Mutating a nanobody against an antibiotic biosynthesis monooxygenase

Target, the Kutzneria enzyme or possibly one domain of it: MIVVVAEILIHTGRQELFVAACRRNFEYVLKVPGCRSLRLVRGITDPACFRIVAEWENLESLTEGFFRSEEFARWREDVSDYYVDLPVVEWTVCVE

Starting nanobody: QVQLVETGGGLVQPGGSLRLSCAASGFNFSSALMGWARQVPGKGLEWVSYILLGDDTVYQDSVKGRFTISRDNAKSTVYLQMNSLKPEDTAVYYCATATLNWFVGLKWTSWGQGTQVTVSS

The site is a hydrophobic groove between the target's helices and strands. The binder's CDR3 loop reaches into it, while CDR2 and nearby framework residues lie along the helix bearing target Leu59, Glu60, Thr63 and Glu64. Residues are numbered sequentially along each chain, without an antibody numbering scheme. All structures and effects on binding are computed, and none has been tested experimentally.

Each variant is compared with the parent sequence, meaning the best design so far. Mutations are always in the binder.

What does V58W do to a CDR2 valine that rests against target Leu59 and Glu60? It is expected to reduce affinity. Tryptophan touches Glu60 and Glu64 but leaves Leu59. Binder Trp47 loses Glu64, and binder Lys64 loses its salt bridge to Glu60, suggesting that the large ring crowds its neighbors.

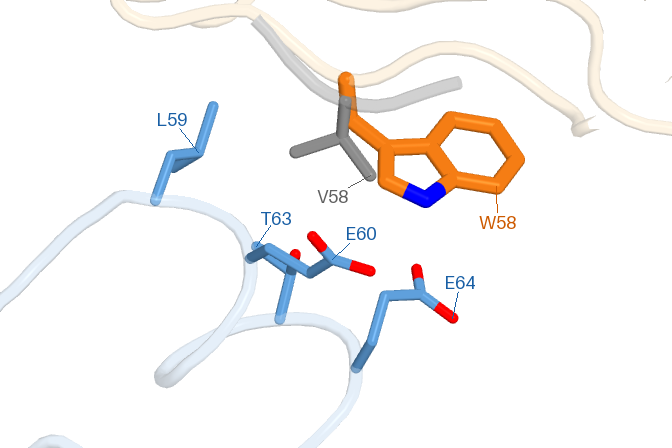
V58W near target Leu59, Glu60, Thr63 and Glu64, with the old side chain gray, the new one orange and target residues blue. Each close-up shows one of several predicted models, with close polar atoms joined by dashes; the description keeps to bonds found in a majority of the models.

How does G105T fare in CDR3, where the glycine only grazes target Phe67 and Phe72? The change is predicted to be severely damaging, and the variant has no reliable placement on the target. There may be little room for a side chain here, or the loop may need a backbone shape that glycine adopts most easily.

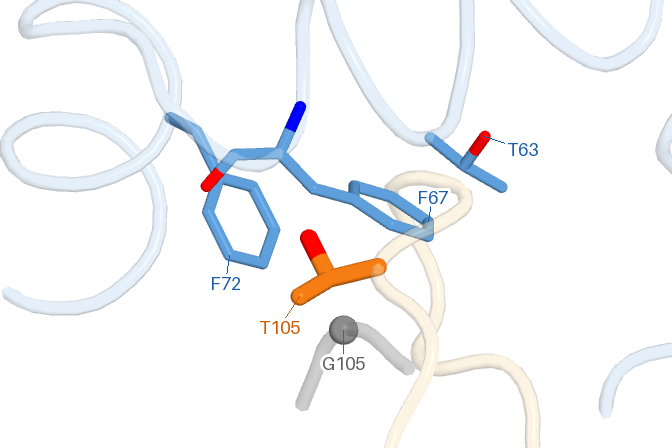
G105T laid onto the earlier design's pose, beside target Thr63, Phe67 and Phe72.

And G105I, which offers the same two phenylalanines a hydrophobic side chain? A steep drop in affinity is expected, again without a dependable pose. Threonine and isoleucine differ in polarity but both branch close to the backbone, so size or shape is the likelier problem.

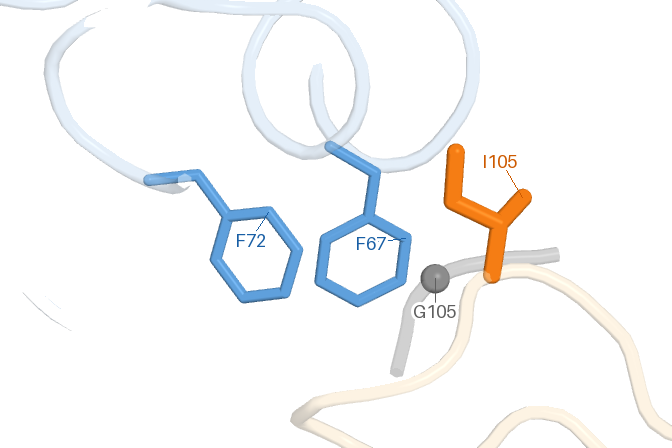
G105I with target Phe67 and Phe72.

What follows from N101Q, given that binder Asn101 hydrogen bonds to the backbone of target Pro87 and touches Val89? It is predicted to be tolerated, with no clear gain. The longer glutamine gives up both contacts and just brushes Trp91. Binder Trp102 shifts from Leu38, Ala54 and Trp56 toward Val89, and binder Phe103 gains contact with Arg76, which may offset the losses.

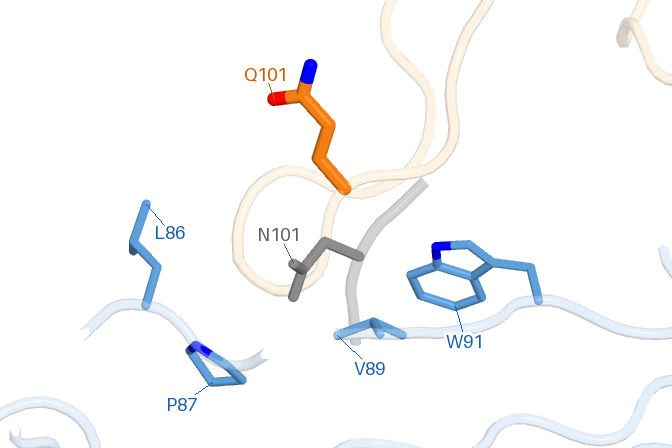
N101Q among target Leu86, Pro87, Val89 and Trp91.

Does D56E matter, at a CDR2 aspartate lying against target Ile2 and Leu59? Predicted affinity is essentially unchanged. Glutamate keeps both contacts and adds a hydrogen bond to the Leu59 backbone. Such a bond may earn little because it replaces bonds to water.

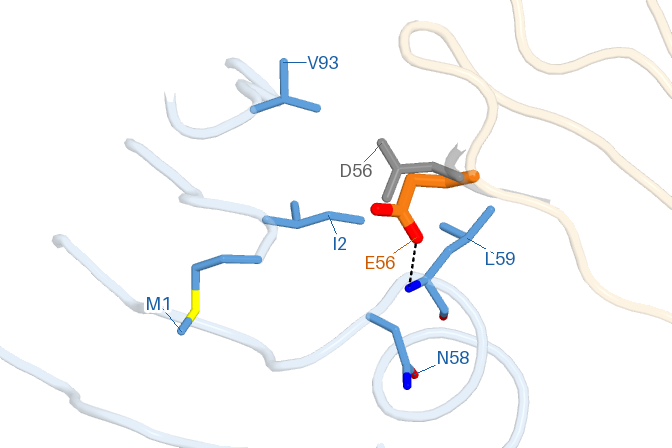
D56E beside target Met1, Ile2, Asn58, Leu59 and Val93.

What about L100I+F103I? Binder Leu100 touches target Phe67 and Trp91 and forms a backbone hydrogen bond with Trp91. Phe103 sits among Ala6, Ile8, Trp75, Val79, Tyr83, Pro87 and Val89, its backbone bonded to Arg76. The pair is predicted to be tolerated, leaving the parent sequence in place.

Ile100 loses the hydrogen bond but adds Val4 and Val89, while Ile103 keeps the Arg76 bond and trades the pocket for Leu86. Binder Asn101 loses its contacts, and binder Leu33 gains Leu59 and Trp91. Gains and losses may cancel, though the two mutations cannot be judged separately here.

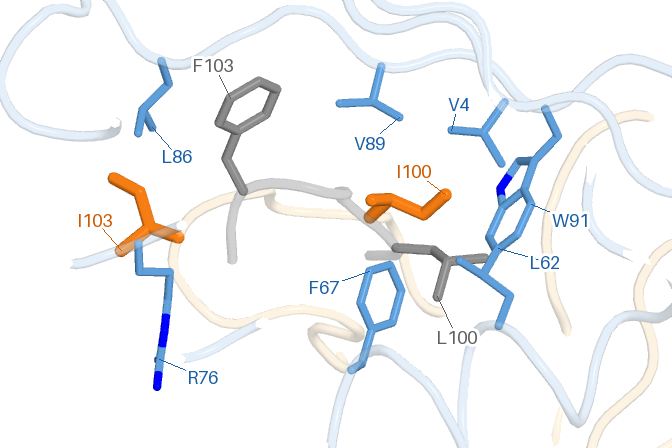
L100I+F103I with target Val4, Leu62, Phe67, Arg76, Leu86, Val89 and Trp91.

How does the interface respond to Y50K? This CDR2 tyrosine leans on target Leu59 and Thr63 and hydrogen bonds to Thr63 and Glu64. Lysine is predicted to be highly damaging, and no convincing complex emerges. Although it could in principle pair with Glu64, a flexible charged chain probably cannot replace a rigid ring with a well-placed hydroxyl.

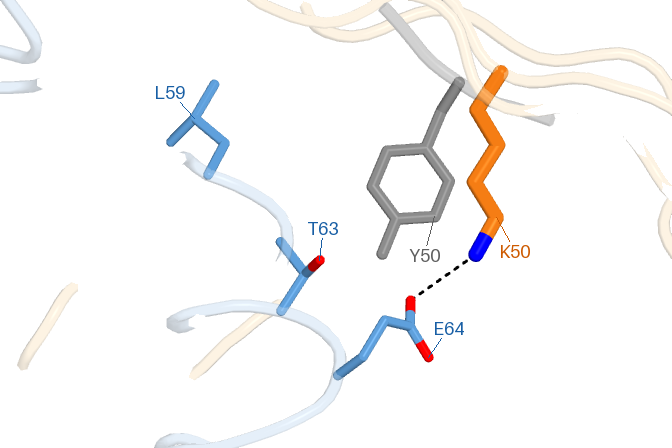
Y50K next to target Leu59, Thr63 and Glu64.

What happens with W102F, where the CDR3 tryptophan lies among target Val4, Leu38, Ala54, Trp56, Phe66 and Trp75? This mutation is expected to enhance affinity, and it enters the parent sequence. Phenylalanine gives up Leu38 and Ala54, keeps the rest, and adds Leu62 and a backbone hydrogen bond to Trp75. Binder Leu53 meanwhile slips off Val93. The smaller ring may fit the pocket more comfortably and let the backbone settle closer.

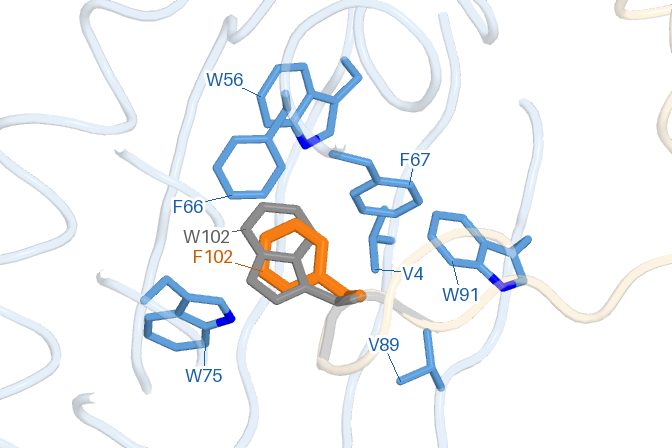
W102F among target Val4, Trp56, Phe66, Phe67, Trp75, Val89 and Trp91.

What is the effect of Y50L, a nonpolar replacement for the tyrosine that meets target Leu59, Thr63 and Glu64? Affinity is expected to fall sharply, and the binder's position becomes uncertain. Leucine has neither the ring nor the hydroxyl, so hydrophobicity alone seems insufficient.

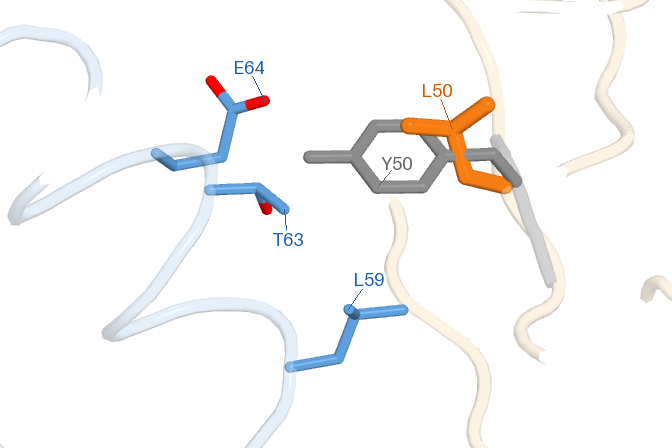
Y50L laid onto the earlier design's pose, near target Leu59, Thr63 and Glu64.

Does A32S make a difference, at a CDR1 alanine with no lasting target contact? It is predicted to be neutral. Serine also stays clear of the target, so its hydroxyl presumably has nothing to contribute.

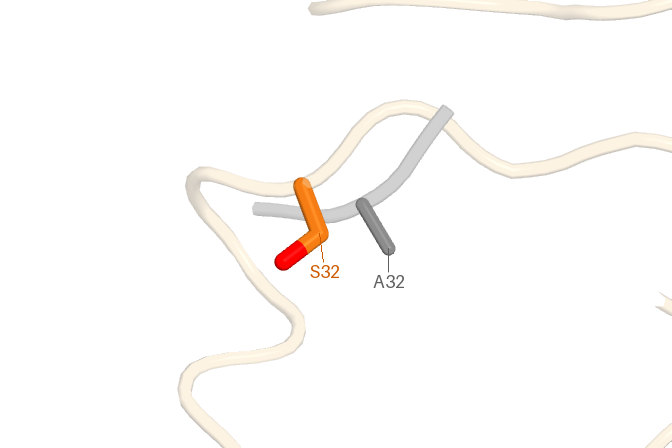
A32S, with no target residue close enough to be drawn.

What does F103Y do to the ring that sits in the pocket around target Ile8, Trp75, Val79 and Tyr83? The added hydroxyl is predicted to be damaging. Tyrosine leaves the pocket for Arg76 and Ser80, with a backbone bond to Arg76. Despite some new packing elsewhere, binder Asp56 loses Ile2, Leu100 loses Phe67, and Asn101 loses its bond to Pro87. The pocket may lack room or a polar partner for the hydroxyl.

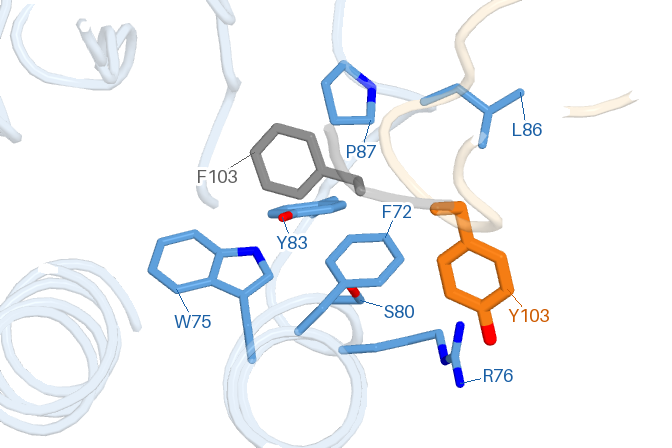
F103Y with target Phe72, Trp75, Arg76, Ser80, Tyr83, Leu86 and Pro87.

How does F102Q play out, where the phenylalanine touches target Val4, Trp56, Leu62, Phe66 and Trp75? Glutamine is expected to reduce affinity. It keeps Val4 and the backbone bond to Trp75 and, like binder Leu106, picks up Phe67, but the other packing disappears. A polar amide is probably a poor match for this nonpolar cavity.

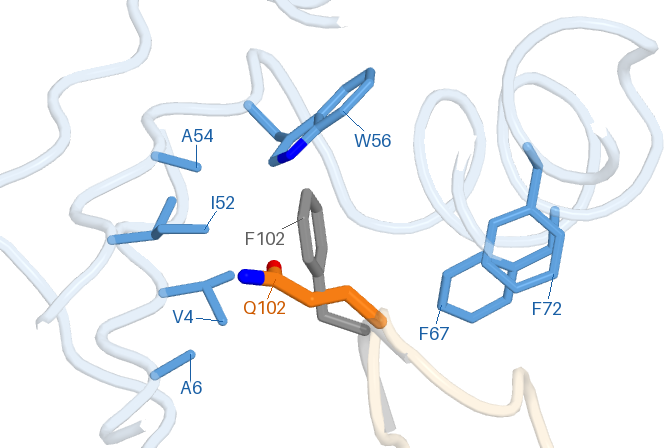
F102Q among target Val4, Ala6, Ile52, Ala54, Trp56, Phe67 and Phe72.

What comes of D55E, at a CDR2 aspartate that makes no consistent contact with the target? The swap is predicted to be tolerated without benefit. Glutamate carries the same charge and likewise finds no steady partner, so Asp55 stays in the parent sequence.

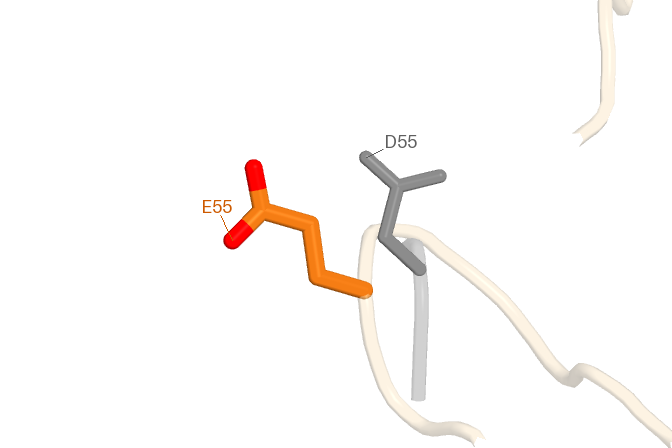
D55E, with no target residue near enough to appear.

What if Y50D+F102Y alters both the tyrosine bonded to target Thr63 and Glu64 and the phenylalanine beside Trp56 and Phe66? Together they are predicted to be very damaging, with no trustworthy pose. Aspartate removes the ring and brings negative charge near Glu64, while tyrosine adds a hydroxyl to a nonpolar pocket. Earlier replacements of Tyr50 suggest that Y50D could suffice, so the effect of F102Y remains unknown.

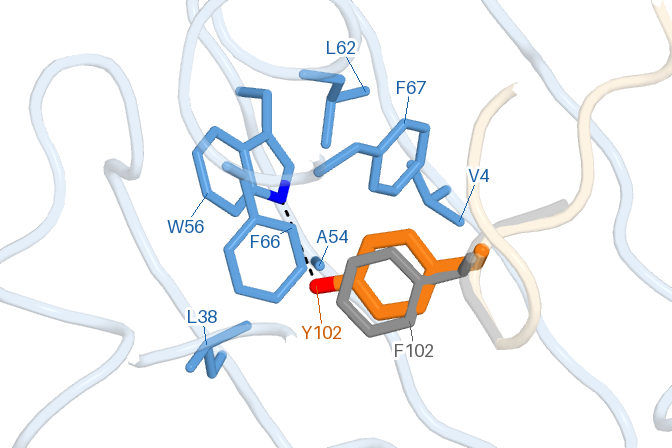
The F102Y mutation with target Val4, Leu38, Ala54, Trp56, Leu62, Phe66 and Phe67.

How does F103I behave alone, replacing the ring that spans the pocket from target Ala6 to Tyr83? A large loss of affinity is expected. Isoleucine again touches Leu86 and bonds to Arg76 through its backbone, leaving the pocket. Binder Leu100 and Asn101 lose their hydrogen bonds to Trp91 and Pro87. The tolerated variant containing F103I also had Ile100 and Trp102, either of which may have compensated, so the cost appears to depend on the rest of the loop.

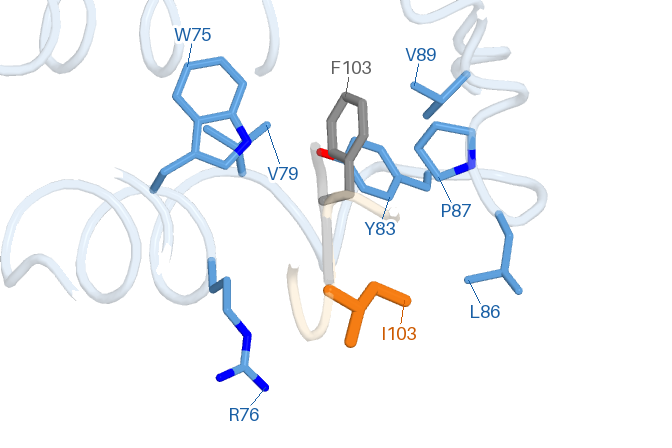
F103I beside target Trp75, Arg76, Val79, Tyr83, Leu86, Pro87 and Val89.

Where does Y50K+F103V lead, changing the tyrosine on target Leu59 and Thr63 along with the phenylalanine near Trp75 and Val79? It is predicted to be severely damaging, and the complex cannot be modeled reliably. Valine is probably too short to fill the pocket, but Y50K alone already caused a large predicted loss, so valine's share is unclear.

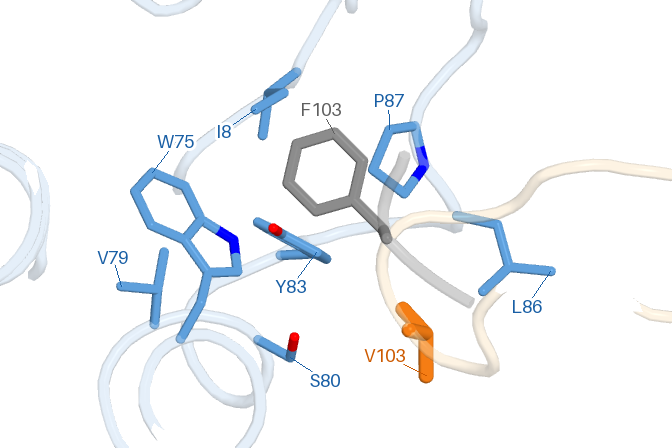
The F103V mutation with target Ile8, Trp75, Val79, Ser80, Tyr83, Leu86 and Pro87.

And F103M, which puts a flexible nonpolar chain where the ring meets target Ile8, Trp75 and Tyr83? It is expected to reduce affinity, though less than F103I. Like tyrosine, methionine moves to Arg76 and Ser80. Binder Leu33 gains Leu59 and Trp91, but the hydrogen bonds from Leu100 and Asn101 vanish. No replacement tried retains the pocket contacts, suggesting that phenylalanine's shape matters as well as its hydrophobicity.

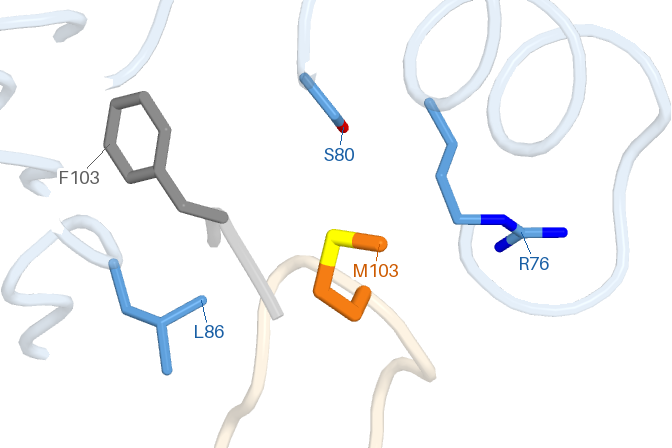
F103M with the old binder laid onto the new pose, near target Arg76, Ser80 and Leu86.

What does L53N change, at a CDR2 leucine that now only skims target Val93? The mutation is predicted to be advantageous and joins W102F in the parent sequence. Asparagine has no steady target contact, and the only addition is binder Asn101 touching Leu86. The contacts explain little, though a polar residue may suit this apparently exposed spot.

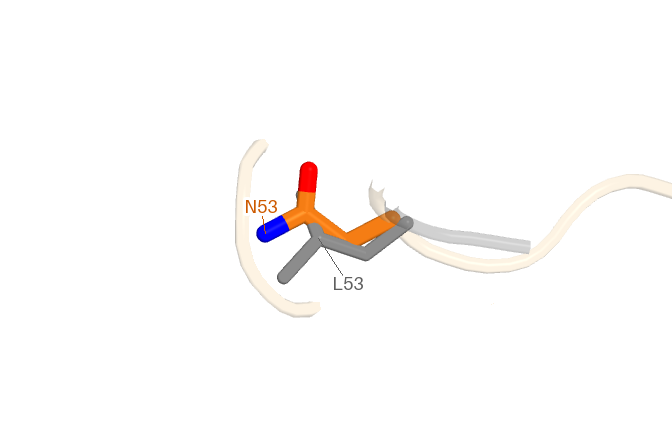
L53N, with no target residue within drawing distance.

How does D55E+D56N fare, given that binder Asp55 stands clear of the target and Asp56 touches Ile2 and Leu59? The pair is expected to enhance affinity, and both mutations are kept. Their contacts are unchanged. Removing a charge beside hydrophobic residues, near an acidic helix, may help. The earlier neutral results for D55E and D56E fit that idea, but D56N was never tried alone.

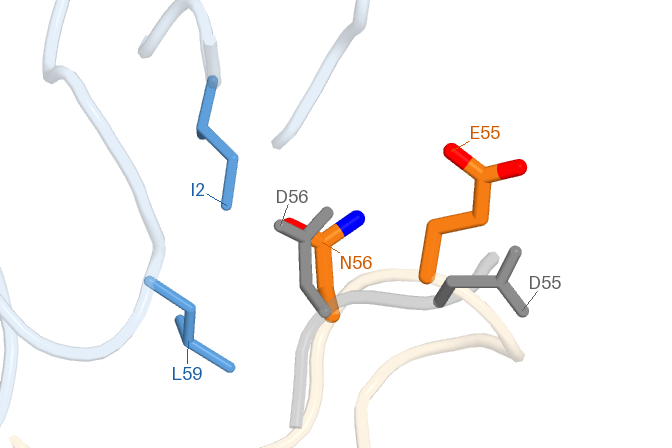
D55E+D56N with target Ile2 and Leu59.

The best design carries L53N+D55E+D56N+W102F. Its modeled interface is confident, and its predicted binding is far better than that of the starting nanobody.

Final sequence: QVQLVETGGGLVQPGGSLRLSCAASGFNFSSALMGWARQVPGKGLEWVSYILNGENTVYQDSVKGRFTISRDNAKSTVYLQMNSLKPEDTAVYYCATATLNFFVGLKWTSWGQGTQVTVSS

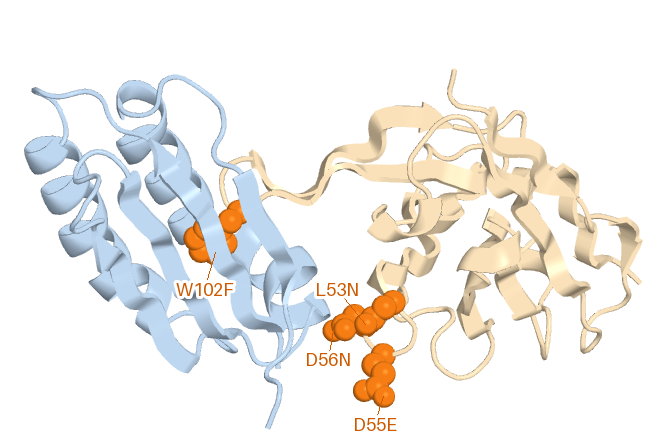
The whole final complex, with the target pale blue, the binder pale orange and side chains that differ from the start as orange spheres.

What, then, does this target want from a binder? The predictions favor two adjacent phenylalanines in CDR3: Phe102 against target Val4, Trp56, Leu62 and Phe66, and Phe103 in the pocket lined by Ala6, Ile8, Trp75, Val79 and Tyr83. Around them, a branched hydrophobic residue at binder position 100 covers target Phe67 and Trp91, Asn101 bonds to the Pro87 backbone (though glutamine is tolerated), and position 105 is best left as glycine.

Along the target's Leu59 to Glu64 helix, the models favor Tyr50 with its ring and hydroxyl, a compact Val58, and room for binder Lys64 to pair with target Glu60. At the CDR2 edge they prefer asparagine at 53 and, together with Glu55, at 56. They argue against replacing Tyr50, adding bulk at 58 or branched side chains at 105, putting glutamine at 102, or changing Phe103 on its own.